# Minibinder variants against a Lupinus 3'-5' exonuclease domain-containing protein

The target was a 3'-5' exonuclease domain-containing protein from Lupinus.

Target sequence: MVLATVTNSPKVVDKWISETKPLSGQRLIVGLTTETVCQGNPALATLQLCVWNRCLIFELIHCSKIPMSLILFLYDPNNLFVGVGVADNVRKLKDKYSLYVSNTVDLATVANSEPPLKPKKGMMNMSFLRFLAKIVLNWDINEKPTNIVMSRWDNQSLSHEQIKYACADAFLSFEIARVWGKVIECYVRSKKN

Starting binder sequence: MKPRRKLSVVTDDDDSVRLVLSEDDNSVIVALTRGGARYLLIGDADEIDDDLLDEVEELLEEL

In silico complex, binder last:
Amino acid sequence: MVLATVTNSPKVVDKWISETKPLSGQRLIVGLTTETVCQGNPALATLQLCVWNRCLIFELIHCSKIPMSLILFLYDPNNLFVGVGVADNVRKLKDKYSLYVSNTVDLATVANSEPPLKPKKGMMNMSFLRFLAKIVLNWDINEKPTNIVMSRWDNQSLSHEQIKYACADAFLSFEIARVWGKVIECYVRSKKN
Amino acid sequence: MKPRRKLSVVTDDDDSVRLVLSEDDNSVIVALTRGGARYLLIGDADEIDDDLLDEVEELLEEL
């Protein structure tokens, strides 16, 4: 059961972040994804942050301001932001909203470390996130439908299907990183050399 | 497998609760709107039990 909080309100974001705490002595792992309006000039519409079973869907394109709590949360080096293709999301956050994310791990890069994980025959049509969900979690997760991928993420009111799939992507990113655990830690240590 | 269906209880514009069952991916959604936010409990339909009801009650109390 995942609780999604969908909002454009800075105060709701403040509350969500204030309720988000790491386990004692541990780094916080955060699933990070975004949704973009594909029609016309691409626009970064939403930011998803998932910790355990709590997922924030912040409607960046509709907010009045970016709360300081979010700026500090993203910049805190004790927070590890994870996802597939996370560098592209970080670049968009910086370019479109001046939001800086200080500490990230791309799950695809970890999967391609030695020895690299590669899809077998019969898996070549999966999104990489769903591929990782299958091999790391043993979960069979439906692909995001094309009509959802190409949907209007700038709508004033997101549909339940948009929210479900956006939430799923952020949650899968979190859960893969959590279950990988020491694999992520070993990768991070090796790259600090 | 249960057929797709939607249960909606709408009391007023500020406090609506909806239960949505999706046959395609066996998911259930309980949705609430309050205080400038939408709160959605998203789960597996196989997990519909007393724990789901407790989560709904807790969400309603917090909001």

All structures and binding outcomes here were computed, and none were measured.

## 1. L41F and I48F

L41F fell in the binder's third strand and I48F in a loop. Neither original residue had assignable contacts, since the starting design could not be placed reliably on the target. The predicted affinity conferred by the pair exceeded that of the start, making this variant the current lead.

Phe41 rested against target Met1 and Leu3, while Phe48 made no lasting target contact. The ring at 41 may have suited that hydrophobic patch, but the mutations were not tested separately.

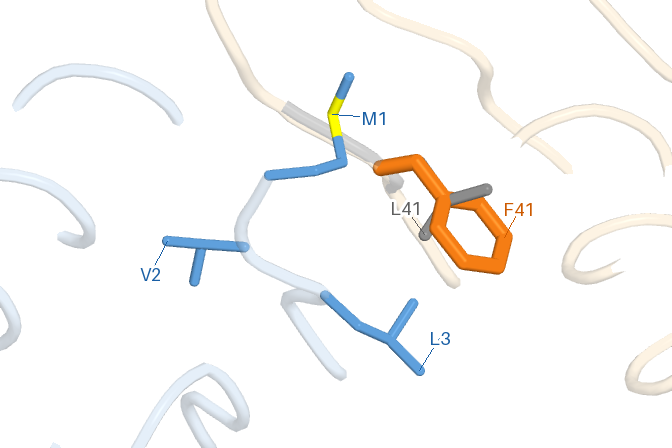
L41F, with the old side chain in gray, the new one in orange, and target Met1, Val2 and Leu3 in blue. Only one of the repeated predictions is pictured each time, with dashes for its possible hydrogen bonds; the discussion ignores those that don't recur across predictions.

## 2. A37I and Y39F

On the binder's third strand, Ala37 touched target Val12 and Tyr39 touched target Thr5. Introduced into the current lead, A37I and Y39F produced a large loss in predicted binding.

The binder no longer docked convincingly. Isoleucine may have crowded Val12, or the tyrosine hydroxyl may have mattered beside the polar Thr5.

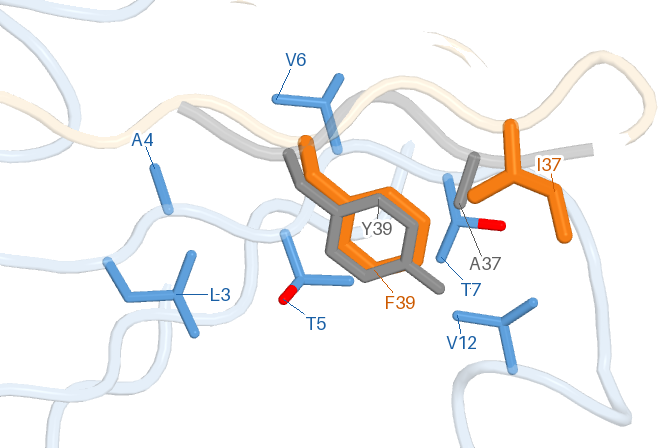
A37I and Y39F beside target residues Leu3 to Thr7 and Val12.

## 3. I29F and I42V

Binder Ile29, in the second strand, contacted target His160 and Lys164. Ile42, in the third, paired its backbone with target Val2 and lay against Lys164 and Cys167. On a quick computational pass, I29F with I42V seemed to hurt binding badly.

No dependable complex emerged. Phenylalanine could have been too bulky against the target helix, or valine too short to reach it.

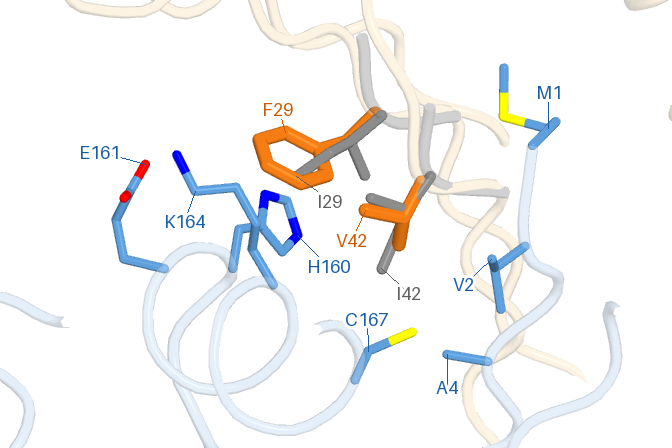
I42V and I29F with target residues including Val2, His160, Lys164 and Cys167.

## 4. L40M and I42T

Binder Leu40 was hydrogen-bonded backbone to backbone with target Ala4 and touched His160 and Ile163, while binder Ile42 met target Val2, Lys164 and Cys167. The modelled affinity conferred by L40M and I42T trailed that of the current lead.

The binder's placement became uncertain. Methionine is more flexible than leucine, and threonine smaller and more polar than isoleucine, so either might have loosened the hydrophobic fit.

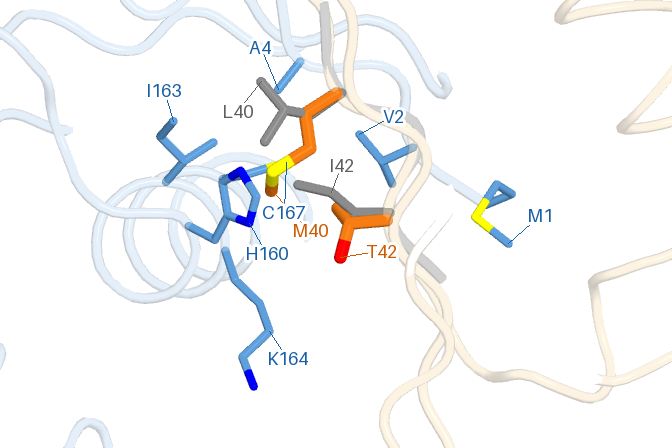
L40M and I42T with target residues including Val2, Ala4, Ile163 and Cys167.

## 5. L40I and E47L

Binder Leu40 met target Ala4, His160 and Ile163. Glu47, in a binder loop, leaned on target Met1 and hydrogen-bonded to its backbone. Placed in the current lead, L40I and E47L produced a large loss in computed binding.

The model settled on no clear binding mode. A leucine side chain cannot make glutamate's hydrogen bond, and isoleucine's branching near the backbone may have fitted position 40 poorly.

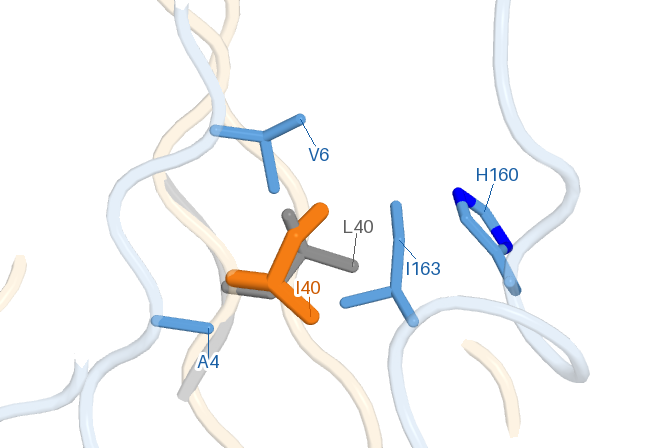
L40I among target Ala4, Val6, His160 and Ile163.

## 6. A37R and L40F

Binder Ala37 sat against target Val12, and binder Leu40 against target Ala4, His160 and Ile163. At a quick look, A37R with L40F seemed to hurt predicted binding.

The pose was too uncertain to read contacts from. Both mutations added bulk to the third strand, perhaps more than these sites could hold.

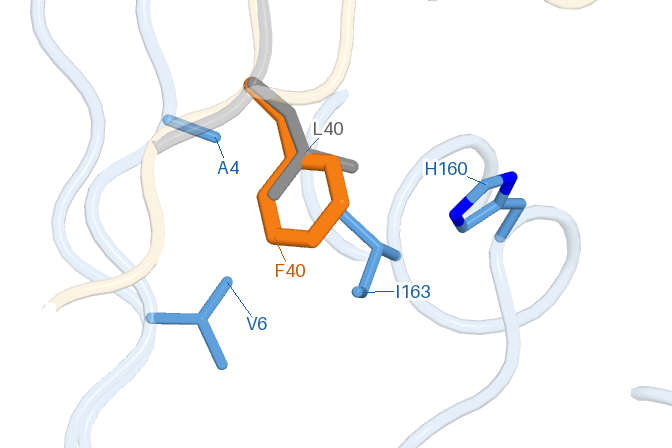
L40F beside target Ala4, Val6, His160 and Ile163.

## 7. Y39H

Y39H replaced the binder ring lying over target Thr5. The expected affinity fell below that of the current lead.

His39 kept that contact and added a hydrogen bond to Thr5, but binder Glu47 lost its hold on target Met1, and binder Leu59 left target Leu3. The new bond apparently did not repay the losses elsewhere.

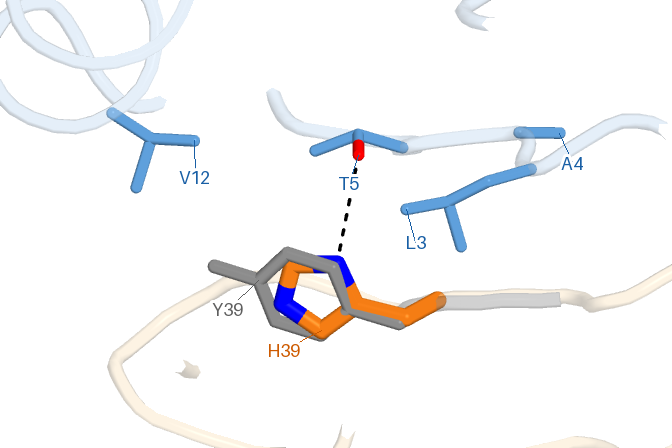
Y39H with target Leu3, Ala4, Thr5 and Val12.

## 8. N26D and G43V

Asn26, in a binder loop, had no consistent target contact, and Gly43, in the third strand, only grazed target Met1. Introduced together, N26D and G43V produced a gain in predicted binding, and the variant became the current lead.

Asp26 hydrogen-bonded to target Asn142, and Val43 nestled against Met1. Binder Ser22 now touched target Lys164, and binder Glu23 made a backbone hydrogen bond to target Glu161, though this brought like charges close. Binder Asp25 lost its salt bridge to Lys164, binder Ile29 its contact with that lysine, and binder Glu47 its hydrogen bond to Met1. Better burial of Met1, the new loop contacts, or both could explain the gain.

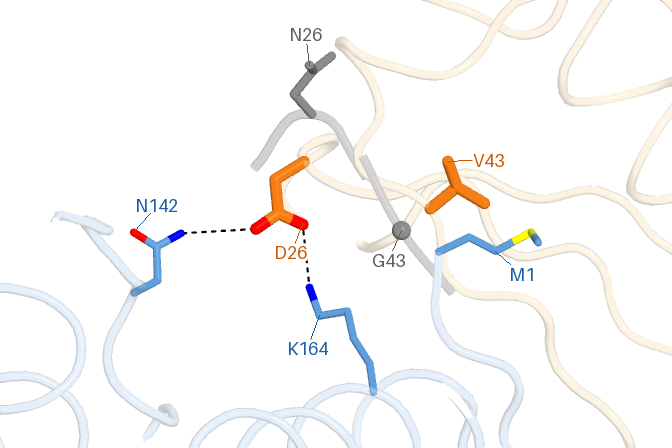
G43V and N26D with target Met1, Asn142 and Lys164.

## 9. S22E

Ser22, in a binder loop, rested on target Lys164. A quick pass on S22E suggested that it hurt modelled binding.

Despite its complementary charge, Glu22 found no stable partner on the target. Binder Glu23 also lost its backbone bond to target Glu161, and binder Asp24 its salt bridge to Lys164. The loop probably needed a compact residue here to sit close.

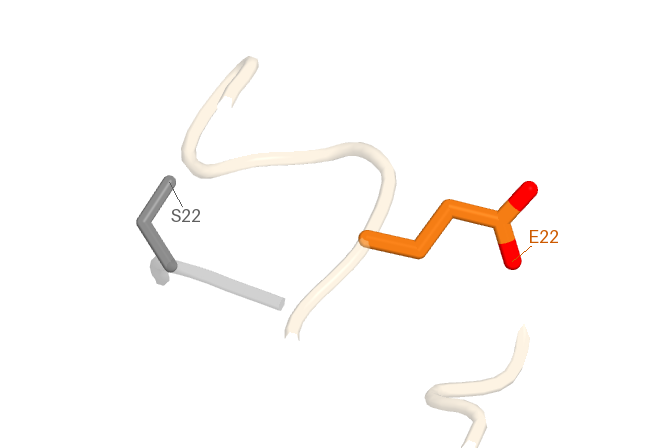
S22E, with the old binder laid onto the new pose and no target residue near enough to draw.

## 10. D24Y and F41L

Binder Asp24 formed a salt bridge with target Lys164, and binder Phe41 covered target Met1 and Leu3. The computed affinity conferred by D24Y and F41L trailed that of the current lead.

Leu41 kept the same partners. Tyr24 hydrogen-bonded to target His160, which binder Ile29 also came to touch, but the salt bridge was gone, as were binder Ser22's contact with Lys164 and Glu23's backbone bond to target Glu161. The disturbed loop was a plausible cause, though the smaller side chain at 41 may have contributed.

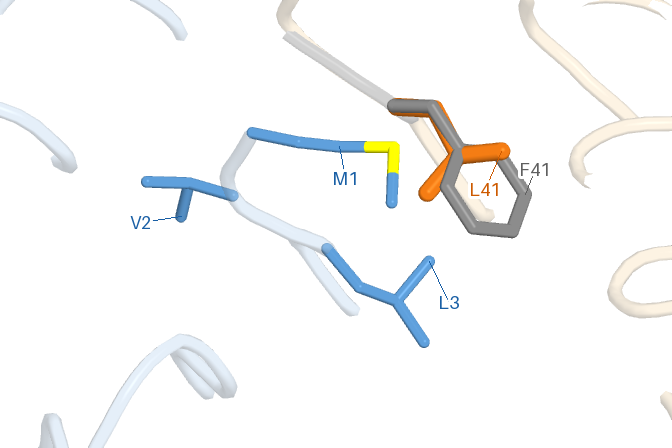
F41L beside target Met1, Val2 and Leu3.

## 11. D26W and I42W

Binder Asp26 hydrogen-bonded to target Asn142, while binder Ile42 engaged target Val2, Lys164 and Cys167. Added to the current lead, D26W and I42W produced a steep loss in predicted binding.

The binder could not be positioned with confidence. Tryptophan at 42 may have wedged the paired strands apart, and at 26 it removed a carboxylate suited to a polar partner.

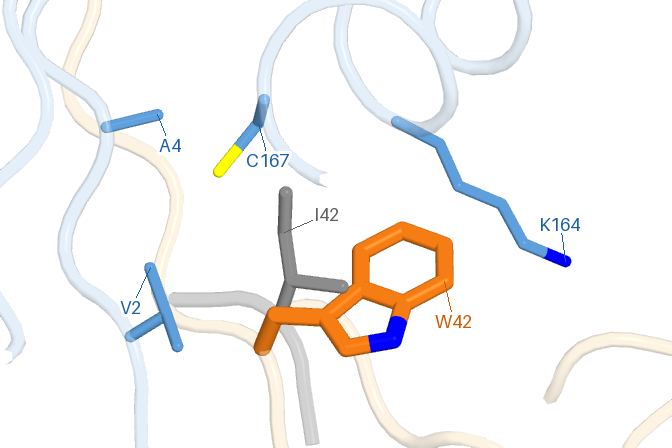
I42W among target Val2, Ala4, Lys164 and Cys167.

## 12. E23H and A37H

Binder Glu23 lay against the like-charged target Glu161 and made a backbone hydrogen bond to it, while binder Ala37 touched target Val12. On a quick pass, E23H with A37H seemed to hurt predicted binding severely.

His23 kept the backbone bond without the charge conflict, and His37 still met Val12. Binder Arg38 gained a hydrogen bond to target His160, but binder Gly36 lost its backbone bond to target Thr7. A larger residue at 37 may have lifted that end of the strand, although E23H could share the blame.

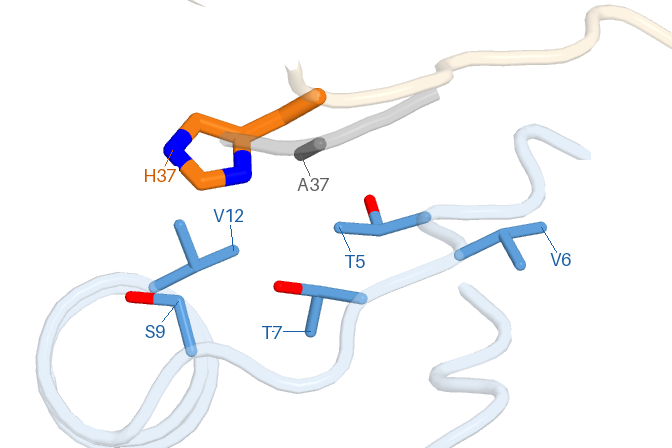
A37H with target Thr5, Val6, Thr7, Ser9 and Val12.

## 13. V56I

Val56, in the binder's helix, only brushed target Met1. The predicted affinity conferred by V56I exceeded that of the current lead, and the mutation was carried forward.

Ile56 made fuller contact with Met1. Its extra carbon probably closed a small gap beside that hydrophobic side chain.

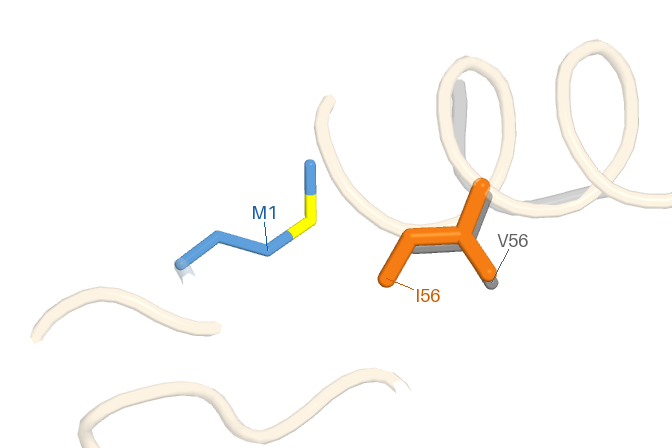
V56I beside target Met1.

## 14. V9K and L59K

Val9, in a binder loop, had no regular target contact, and Leu59, in the binder's helix, just reached target Met1. Introduced into the current lead, V9K and L59K produced a gain in computed binding, and both were kept.

Neither lysine engaged the target steadily, and a salt bridge between binder Asp26 and target Lys164 was lost. The contacts did not explain the improvement.

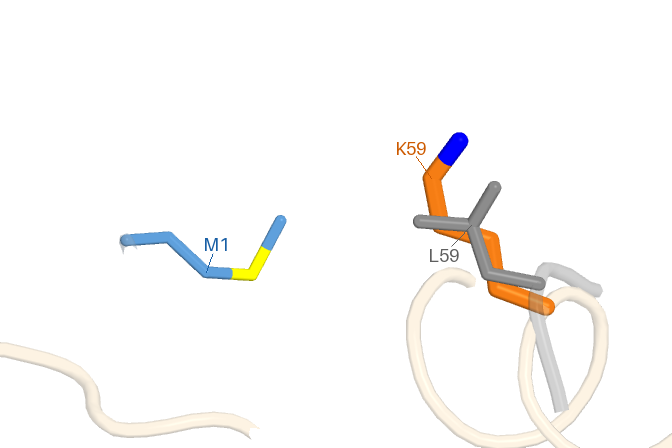
L59K with target Met1.

## 15. R4V and L40I

Arg4, in a binder loop, had no lasting partner on the target, whereas binder Leu40 met target Ala4, His160 and Ile163. A quick check suggested that R4V with L40I hurt modelled binding.

Ile40 kept the backbone bond to Ala4 and the contact with Ile163, but both it and binder Val20 lost touch with His160. As in variant 5, isoleucine's shape may have suited the site less well, though neither variant isolated it.

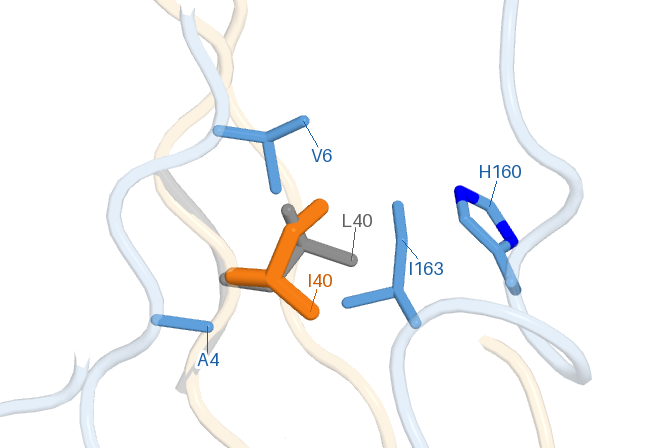
L40I with target Ala4, Val6, His160 and Ile163.

## 16. S22E and D54E

Binder Ser22 touched target Lys164, while Asp54, in the binder's helix, had no persistent target contact. The expected affinity with S22E and D54E trailed that of the current lead.

Neither glutamate held on to the target, and binder Glu23 came away from target Glu161. This resembled variant 9, so S22E was probably enough to cause the loss.

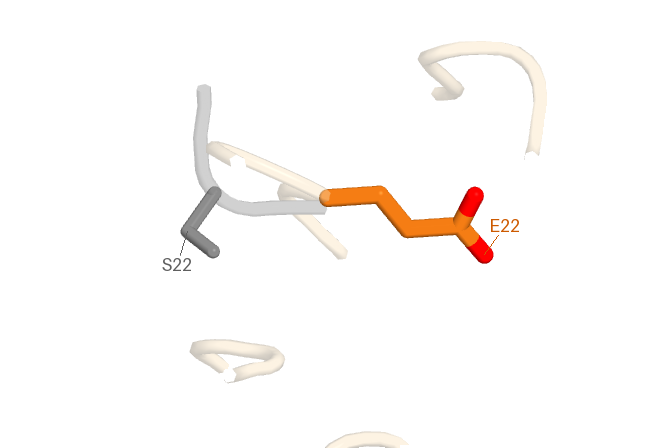
S22E, with the old binder overlaid on the new pose and no target residue within drawing range.

## 17. L63D

Leu63, at the binder's C-terminus, made only glancing contact with target Lys15. Introduced into the current lead, L63D produced a large loss in predicted binding.

Asp63 likewise only grazed Lys15, so the contacts did not account for the drop. One possibility was that leucine helped stabilize the binder's own fold.

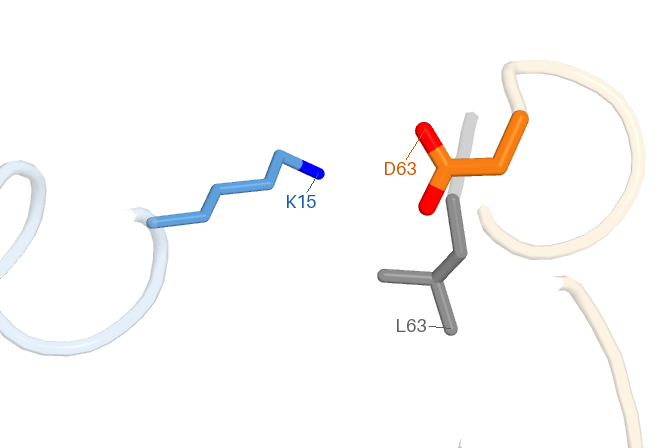
L63D beside target Lys15.

## The best design and what the predictions favor

Variant 14 was the best overall, with a confidently modelled interface and far better predicted binding than the start. It carried V9K, N26D, L41F, G43V, I48F, V56I and L59K.

Final binder sequence: MKPRRKLSKVTDDDDSVRLVLSEDDDSVIVALTRGGARYLFIVDADEFDDDLLDEIEEKLEEL

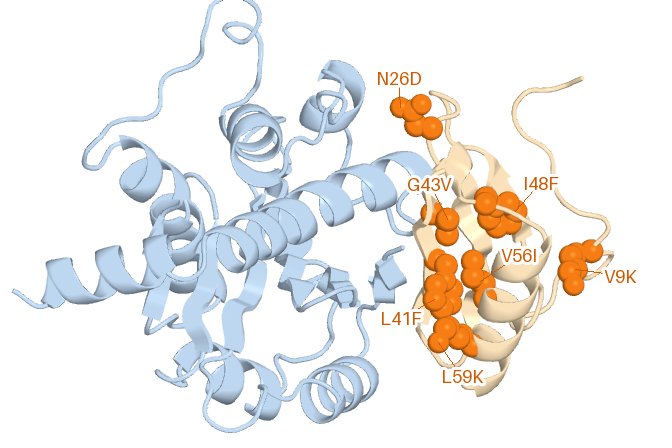
The final complex, with the target in pale blue, the binder in pale orange, and side chains that differ from the start as orange spheres.

The predictions favor a binder that pairs a strand with the target's N-terminal strand, with backbone bonds from binder Arg38, Leu40 and Ile42 to target Val6, Ala4 and Val2. Binder Gly36 adds a bond to target Thr7, and Arg38 also reaches target Ser157 and Leu158. The preferred strand has a small alanine at 37, tyrosine at 39, and leucine at 40 and isoleucine at 42 against the target helix from His160 to Cys167.

They also favor hydrophobic cover for target Met1, supplied by binder Phe41, Val43, Leu52 and Ile56, although only Ile56 was shown to help on its own. Binder Val20 and Ile29 cover target His160. In the binder loop between them, compact Ser22 and acidic Asp24 suit target Lys164, Glu23 makes a backbone bond to target Glu161, and Asp24 and Asp26 hydrogen-bond to target Asn142.

The models disfavor glutamate at binder position 22, histidine at 39 and aspartate at 63. On the weaker evidence of paired mutations, they also argue against adding bulk at 29 or 37 and against changing the size or branching of the side chains at 40 and 42.